A glutamate at the end of a helix, just ahead of a loop with three consecutive serines, is the landmark of this site on the target, UniProt Q10081. The binder is an antibody Fv. Every structure and binding outcome here is predicted, and none is measured.

Target: MSNLEFVYKYFNSLDVKELYDIYLLRTNVFVVEQKCAYPEVDEIDLKCGHLMLRNANGKLVAYARLIPEQQQTVRIGRVVVDPDERKNGYGRKLMLQALETSKQEFSSSKTFVLSSQEYAQPLYRSVGFKKCSDAYLEDGIPHVEMRLEL

Starting design: VH: EVQLLESGGGLVQPGGSLRLSCAASGFTFSSYAMSWVRQAPGKGLEWVSLISGSGDSTYYADSVKGRFTISRDNSKNTLYLQMNSLRAEDTAVYYCARTEDTGYNFYHMDVWGQGTTVTVSS VL: QAVLTQPASLSASPGASASLTCTLRSGINVGTHRIYWYQQKPGSPPQYLLRYMSDSDKQQGSGVPSRFSGSKDASANAGILLISGLQSEDEADYYCMIWYNYAWVFGGGTKLTVL

Here is the predicted structure of the unmutated complex.
């Protein structure tokens, strides 16, 4: 049967179980695994699109949020793959779909940006992002801005 | 009443040029993106080009890139399509259509003109 | 391979329902694309009917009867236009449309005949 399903919803279209699954995945990875003691849930979630990848069992295996910004720009954030589902190439699949969905949902957008931790840069380079800043600290963790222009 | 009226169609030889106009009335023209859509005789719809409300962004179908130029004059409420290097396959009825421009998204084409006919004889 | 595929024709009886499909090319996920539908009668420009992303994100065109509705069939990777209670004036060409790769793309159209 179908193995993978991408679903995209703007915040107001999420049901409560989808929201639960998203926050469970994000907090388990960013707060618990990565030990980032920063408010994980923020007001941006209320005003952006949510891209979900589910497997055949309905499990949320990867997620990203798509945030419209000024100057025809979309920020891709909270990129995460379930730790038990790593090694399946879902990170790259998620990023390719995030770009395609952004082009559809923010149809005038031609610039895509993200803030990358050092370990994730190879993933983002593999889909066409380029580093565009020096490293900076975000909650004590080094990040770089990365950009893809079309 | 919202109205779109195309003009400038006609008979032209292959390799020739033609400029279509679309006069808009009954709405704030600069607040809407505009598209050109064509339909060859007995064929389906083919989107040609779109221009944002401000005119800052333009988009083209691959079949017309490099040959056609969409433009607008917001002071005259007029949309244009400059068609160069015309080919037999460009023969069609050309419609202009209004699209909501939210600054981020283009949605459906809600108002259409009656169309103007372009014939490229070979 | 075409981005959108529609059957060329479909027939149905007055009062019945017609289900018109718009299949997206393999590699383009229907779950993440908004599907737009247009009706065109002979000699007239197209008219917008509706758009559908999900049950919580859809929009009916002005003056379009509620018997026109949109949906998706994820297993077929297709958008669906359902016309219930078919009337003779529903006989027309029907086009689906998506925004893909910075372009509007139309399907080839389905001619609906009401017999």
């Amino acid at each position: 049967m179908s193995n993978l399903e991408f679903v995209y919803k703007y915040f107001n279209s999420l049901d409560v179980k989808e929201l639960y699954d998203i926050y469970l995945l994000r907090t388990n990875v960013f707060v618990v695994e990565q030990k980032c003691a920063y408010p994980e849930v923020d007001e941006i979630d209320l005003k952006c699109g949510h891209l979900m990848l589910r497997n055949a069992n309905g499990k949320l295996v990867a997620y990203a949020r798509l945030i419209p910004e000024q100057q025809q720009t979309v920020r891709i954030g909270r990129v995460v793959v379930d730790p038990d589902e790593r090694k399946n190439g879902y990170g790259r699949k998620l990023m390719l779909q995030a770009l395609e969905t952004s082009k559809q949902e923010f149809s005038s957008s031609k610039t895509f940006v993200l803030s990358s931790q050092e370990y994730a840069q190879p993933l983002y380079r593999s889909v066409g992002f380029k580093k565009c800043s020096d490293a900076y600290l975000e909650d004590g963790i080094p990040h770089v801005e990365m950009r893809l222009e079309l | 009443e919202v109205q779109l009226l195309e003009s400038g169609g006609g008979l032209v030889q292959p390799g020739g040029s033609l400029r279509l106009s679309c006069a808009a009335s009954g709405f704030t023209f600069s607040s809407y993106a505009m598209s050109w859509v064509r339909q060859a005789p007995g064929k389906g719809l083919e989107w040609v080009s779109l221009i944002s409300g401000s005119g800052d962004s333009t988009y083209y179908a691959d079949s017309v890139k490099g040959r056609f130029t969409i433009s607008r004059d917001n002071s005259k409420n007029t949309l244009y399509l400059q068609m160069n290097s015309l080919r037999a396959e460009d023969t069609a009825v050309y419609y202009c259509a209004r699209t909501e421009d939210t600054g981020y998204n283009f949605y459906h084409m809600d108002v259409w003109g009656q169309g103007t006919t372009v014939t490229v004889s070979s | 391979q075409a981005v959108l595929t529609q059957p060329a024709s479909l027939s149905a009886s007055p009062g019945a329902s017609a289900s018109l499909t718009c299949t997206l090319r393999s590699g383009i996920n229907v779950g993440t694309h908004r599907i737009y539908w247009y009706q065109q009668k002979p000699g007239s420009p197209p008219q917008y009917l509706l758009r559908y992303m999900s049950d919580s994100d859809k929009q009916q065109g002005s003056g379009v009867p509620s018997r026109f509705s949109g949906s998706k069939d994820a297993s077929a990777n297709a958008g669906i236009l359902l016309i219930s209670g078919l009337q003779s004036e529903d006989e027309a060409d029907y086009y689906c449309m998506i925004w893909y790769n910075y372009a509007w793309v139309f399907g080839g159209g389905t001619k609906l005949t009401v017999l």

Binder residues carry H: or L: for the heavy or light chain and are numbered sequentially along each chain, not by an antibody scheme. Target residues have no prefix. Each step is made from and compared with the incumbent, the best design so far. Initially that is the starting design, which cannot be placed reliably on the target.

## Step 1: H:F106H + L:W99N

The edits H:F106H + L:W99N leave predicted binding about the same. They put smaller, more polar side chains in place of aromatics in CDR-H3 and CDR-L3. Neither design docks convincingly, so there are no contacts to compare, and the starting design stays.

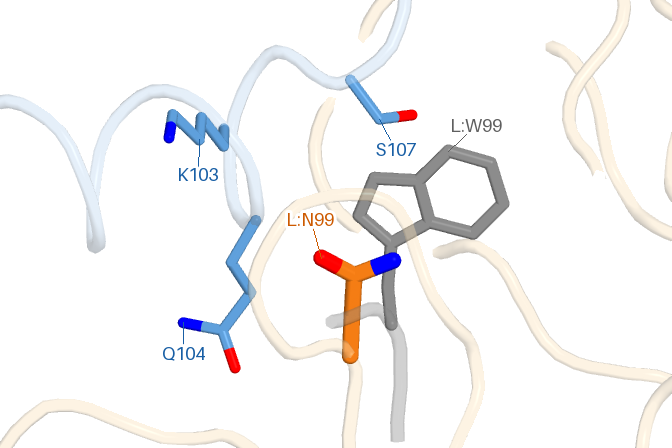
L:W99N is shown near K103, Q104 and S107, with the old side chain gray, the new one orange and target residues blue. In every panel, a dashed line is a polar contact in that particular model; the description keeps to bonds found in a majority of the models.

## Step 2: H:T58Q

With H:T58Q, the modelled interaction is essentially unchanged. A longer polar side chain in CDR-H2 leaves the binder's placement as uncertain as before, and the edit is dropped.

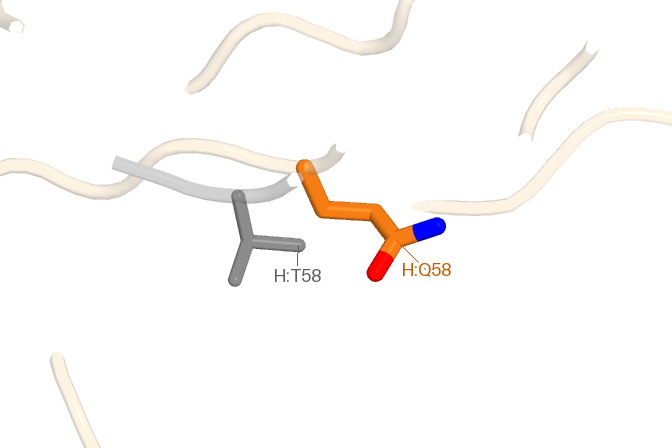
H:T58Q is shown with no target residue close enough to draw.

## Step 3: H:F106T

H:F106T gives a poorer predicted binder and is not kept. A small, branched alcohol replaces the CDR-H3 phenyl ring. Losing the ring may matter, but with neither design reliably docked, contacts cannot explain the drop.

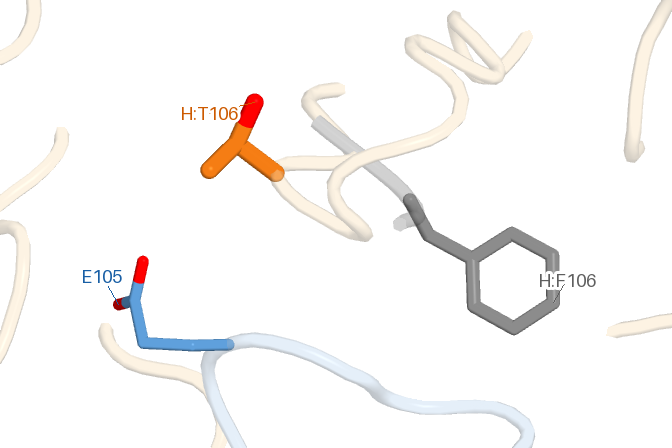
H:F106T is shown with E105, the old binder laid onto the new pose.

## Step 4: H:N105Q + H:F106Y

Together, H:N105Q + H:F106Y are predicted to stabilize the complex, and both carry forward. CDR-H3 now has a defined position at the end of the target helix. H:Q105 hydrogen-bonds to E105 and rests against it, while H:Y106 lies against S107 and makes a backbone hydrogen bond to it. Glutamine's extra methylene may help its amide reach the carboxylate, but the gain cannot be assigned to either edit alone.

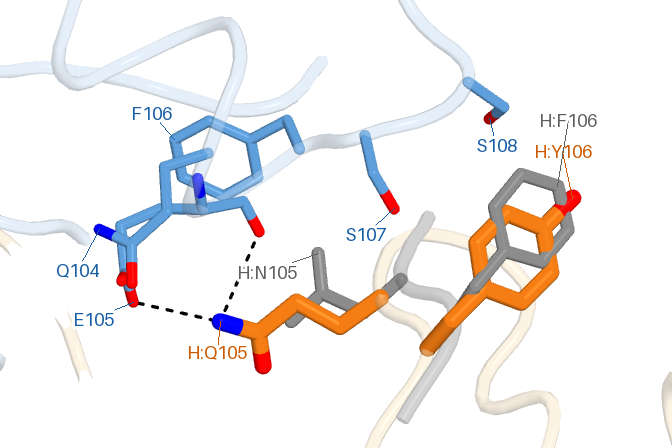
H:N105Q + H:F106Y are shown with target residues Q104, E105, F106, S107 and S108.

## Step 5: L:Y102K

The modelled interaction gets far weaker with L:Y102K. In the incumbent, this CDR-L3 tyrosine nestles among K103, S109, K110 and L150 and hydrogen-bonds to the S109 backbone. The lysine variant has no dependable placement. It probably suffers both from losing the ring and from bringing a positive charge toward two target lysines. Tyrosine stays.

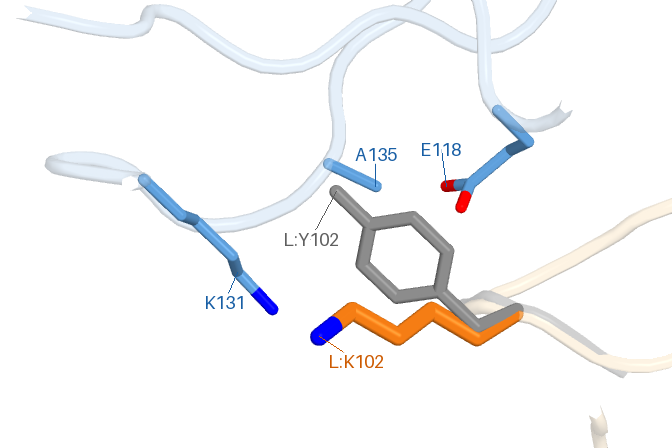
L:Y102K is shown with E118, K131 and A135, the old binder laid onto the new pose.

## Step 6: L:M53Q

L:M53Q is predicted to destabilize the complex severely. The CDR-L2 methionine leans on the ring of Y8, and with glutamine the docking becomes uncertain. An amide of similar length is presumably a poor substitute for a nonpolar thioether against an aromatic ring. The incumbent stands.

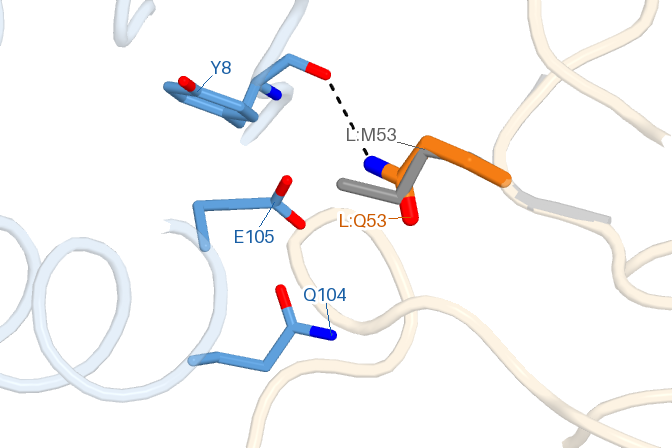
L:M53Q is shown with Y8, Q104 and E105.

## Step 7: L:M53K

L:M53K makes a slightly better predicted binder, which becomes the incumbent. The position trades its contact with Y8 for a salt bridge to E105.

Elsewhere, H:Y104 gains a backbone hydrogen bond to S108, H:Q105 bonds to the Q104 backbone, and H:Y106 comes against S108. Meanwhile L:T32 loses contact with F6, V7 and Y8. That lost packing may offset much of what the charge pair brings.

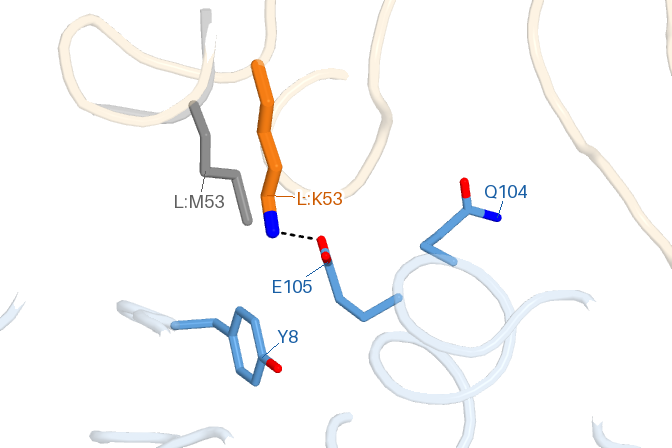
L:M53K is shown with Y8, Q104 and E105.

## Step 8: H:G103S

After H:G103S, the modelled interaction is much weaker, so glycine is retained. This CDR-H3 residue makes a backbone hydrogen bond to S108, whereas the serine variant cannot be positioned with confidence. The loop may need a backbone conformation that glycine adopts more easily, though the contacts do not establish this.

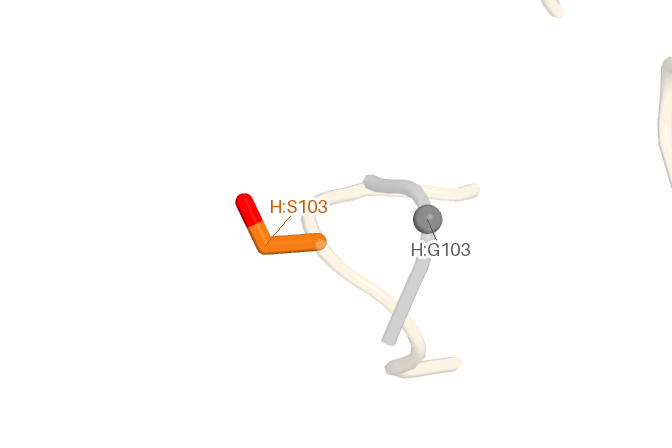
H:G103S is shown with the old binder laid onto the new pose and no target residue near enough to draw.

## Step 9: L:H33Q

L:H33Q yields a far poorer predicted binder and is discarded. The CDR-L1 histidine both hydrogen-bonds to Q104 and lies against it, and its replacement leaves no trustworthy binding geometry. Glutamine can also form hydrogen bonds, which suggests that the flat, rigid ring is what is missed.

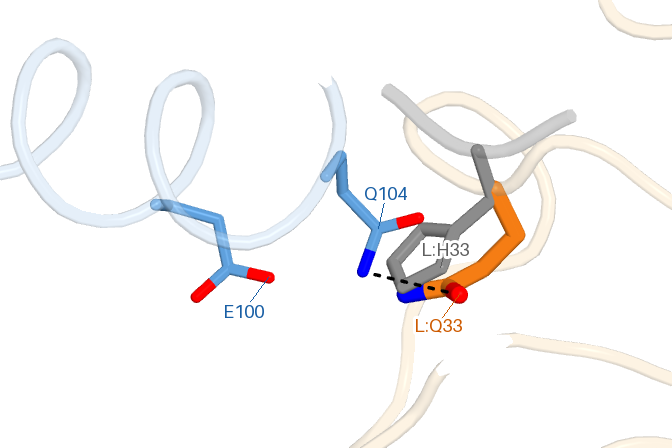
L:H33Q is shown with E100 and Q104.

## Step 10: L:K53V

A large predicted destabilization follows L:K53V. The salt bridge to E105 goes, along with any clear docking, so lysine stays. Taken with the glutamine result, this suggests that the position needs either methionine's nonpolar reach to Y8 or lysine's charge at E105. Short, branched valine offers neither.

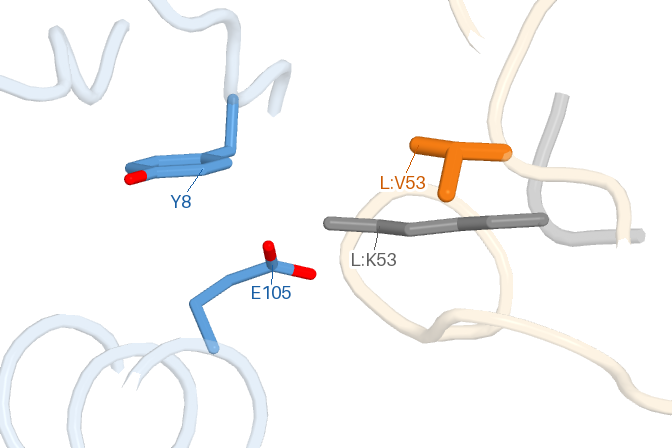
L:K53V is shown with Y8 and E105.

## Step 11: L:H33Y

With L:H33Y, the modelled interaction gets far stronger, and the edit joins the incumbent. Histidine engaged only Q104. Tyrosine lies along both E100 and Q104, one helical turn apart, and hydrogen-bonds to E100 instead. It plausibly preserves the ring that glutamine lacked while extending a hydroxyl to the carboxylate.

Nearby, L:R34 gains a backbone hydrogen bond to Q104 and L:W99 bonds to the S107 backbone, although H:Y104 loses its bond to S108.

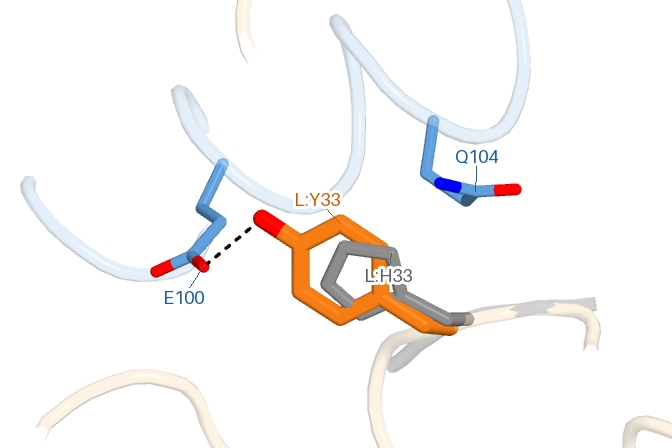
L:H33Y is shown with E100 and Q104.

## Step 12: H:Y106L

H:Y106L is predicted to destabilize the complex greatly and is rejected. Tyrosine covers S107 and S108 and makes a backbone hydrogen bond to S107, while the leucine variant finds no reliable fit. Leucine could in principle make the same backbone bond, so the ring's shape probably matters, consistent with the earlier drop for threonine.

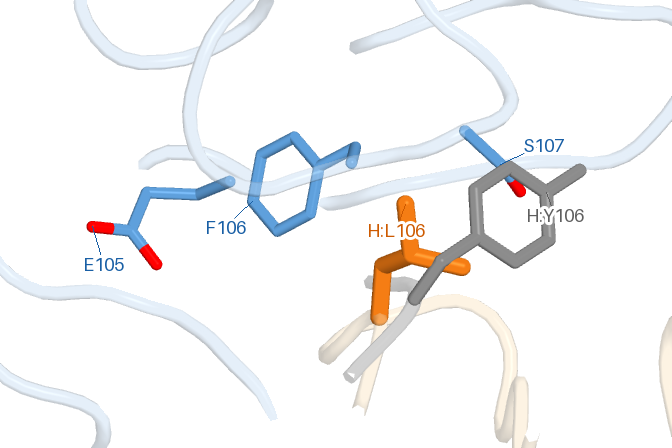
H:Y106L is shown with target residues E105, F106 and S107, the old binder laid onto the new pose.

## Step 13: L:R34L

The L:R34L variant is a much poorer predicted binder. The CDR-L1 arginine forms a salt bridge with E105 and a backbone hydrogen bond to Q104. With leucine the interface is no longer well defined, probably because a hydrocarbon cannot pair with the carboxylate. Arginine is kept.

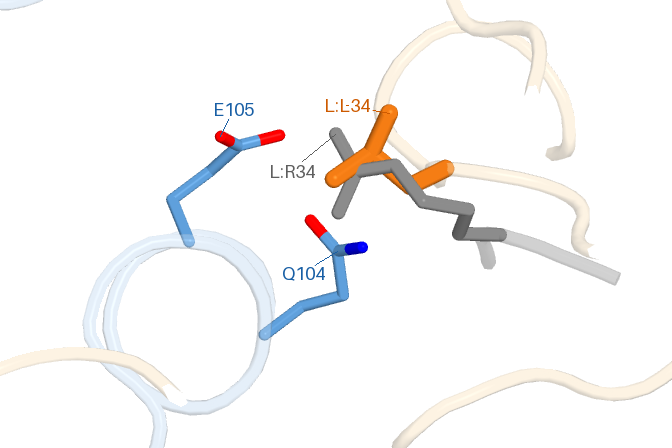
L:R34L is shown with Q104 and E105.

## Step 14: L:R34N

L:R34N makes the modelled interaction far weaker, and the incumbent holds. Arginine's contacts with Q104 and E105 give way to an uncertain placement. Since polar asparagine fails as leucine does, the position appears to need positive charge, length or both.

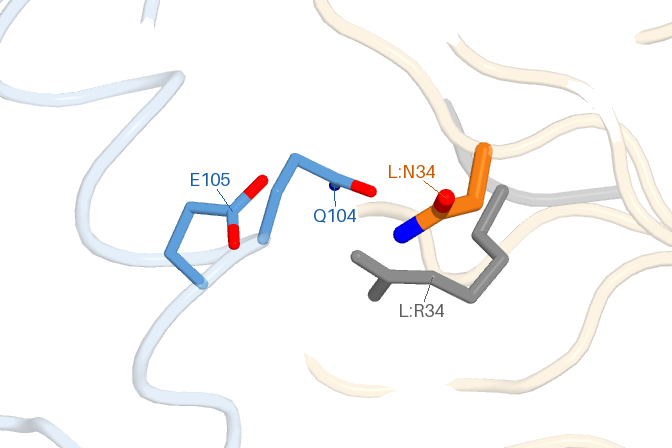
L:R34N is shown with Q104 and E105.

## The resulting design

The best design carries H:N105Q + H:F106Y + L:H33Y + L:M53K. It is a far better predicted binder than the start, with a confidently modelled interface.

Final design: VH: EVQLLESGGGLVQPGGSLRLSCAASGFTFSSYAMSWVRQAPGKGLEWVSLISGSGDSTYYADSVKGRFTISRDNSKNTLYLQMNSLRAEDTAVYYCARTEDTGYQYYHMDVWGQGTTVTVSS VL: QAVLTQPASLSASPGASASLTCTLRSGINVGTYRIYWYQQKPGSPPQYLLRYKSDSDKQQGSGVPSRFSGSKDASANAGILLISGLQSEDEADYYCMIWYNYAWVFGGGTKLTVL

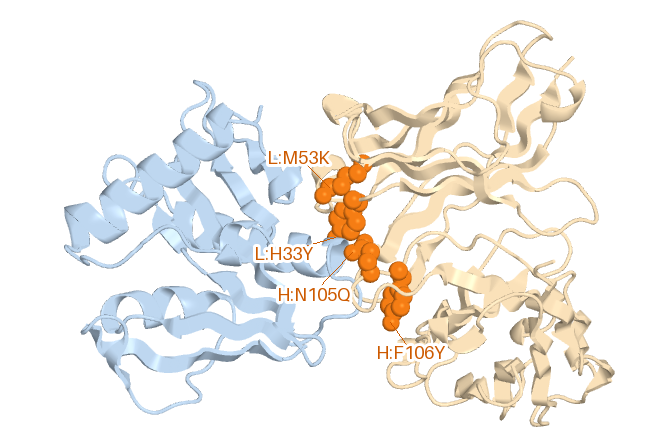
The whole final complex is shown with the target pale blue, the binder pale orange and the side chains that differ from the start as orange spheres.

## What this target wants

The predictions favor long, positively charged side chains around E105. L:R34 and L:K53 both form salt bridges to it, and H:Q105 sits against it while bonding to the Q104 backbone. The acidic L:D57 is also close to E105, a possible repulsion that no step tests.

On either side, the predictions favor aromatic rings that also hydrogen-bond. On the helix, L:Y33 spans E100 and Q104, beside the bond from L:T32 to Q97. Along the serine loop, H:Y104, H:Y106 and L:W99 engage S107, and L:Y102 bonds to the S109 backbone from its place among K103, K110 and L150.

The predictions disfavor replacing the ring at L:33, L:102 or H:106 with a nonaromatic side chain, putting shorter neutral residues at L:34, placing glutamine or valine at L:53, and exchanging H:G103 for even a residue as small as serine.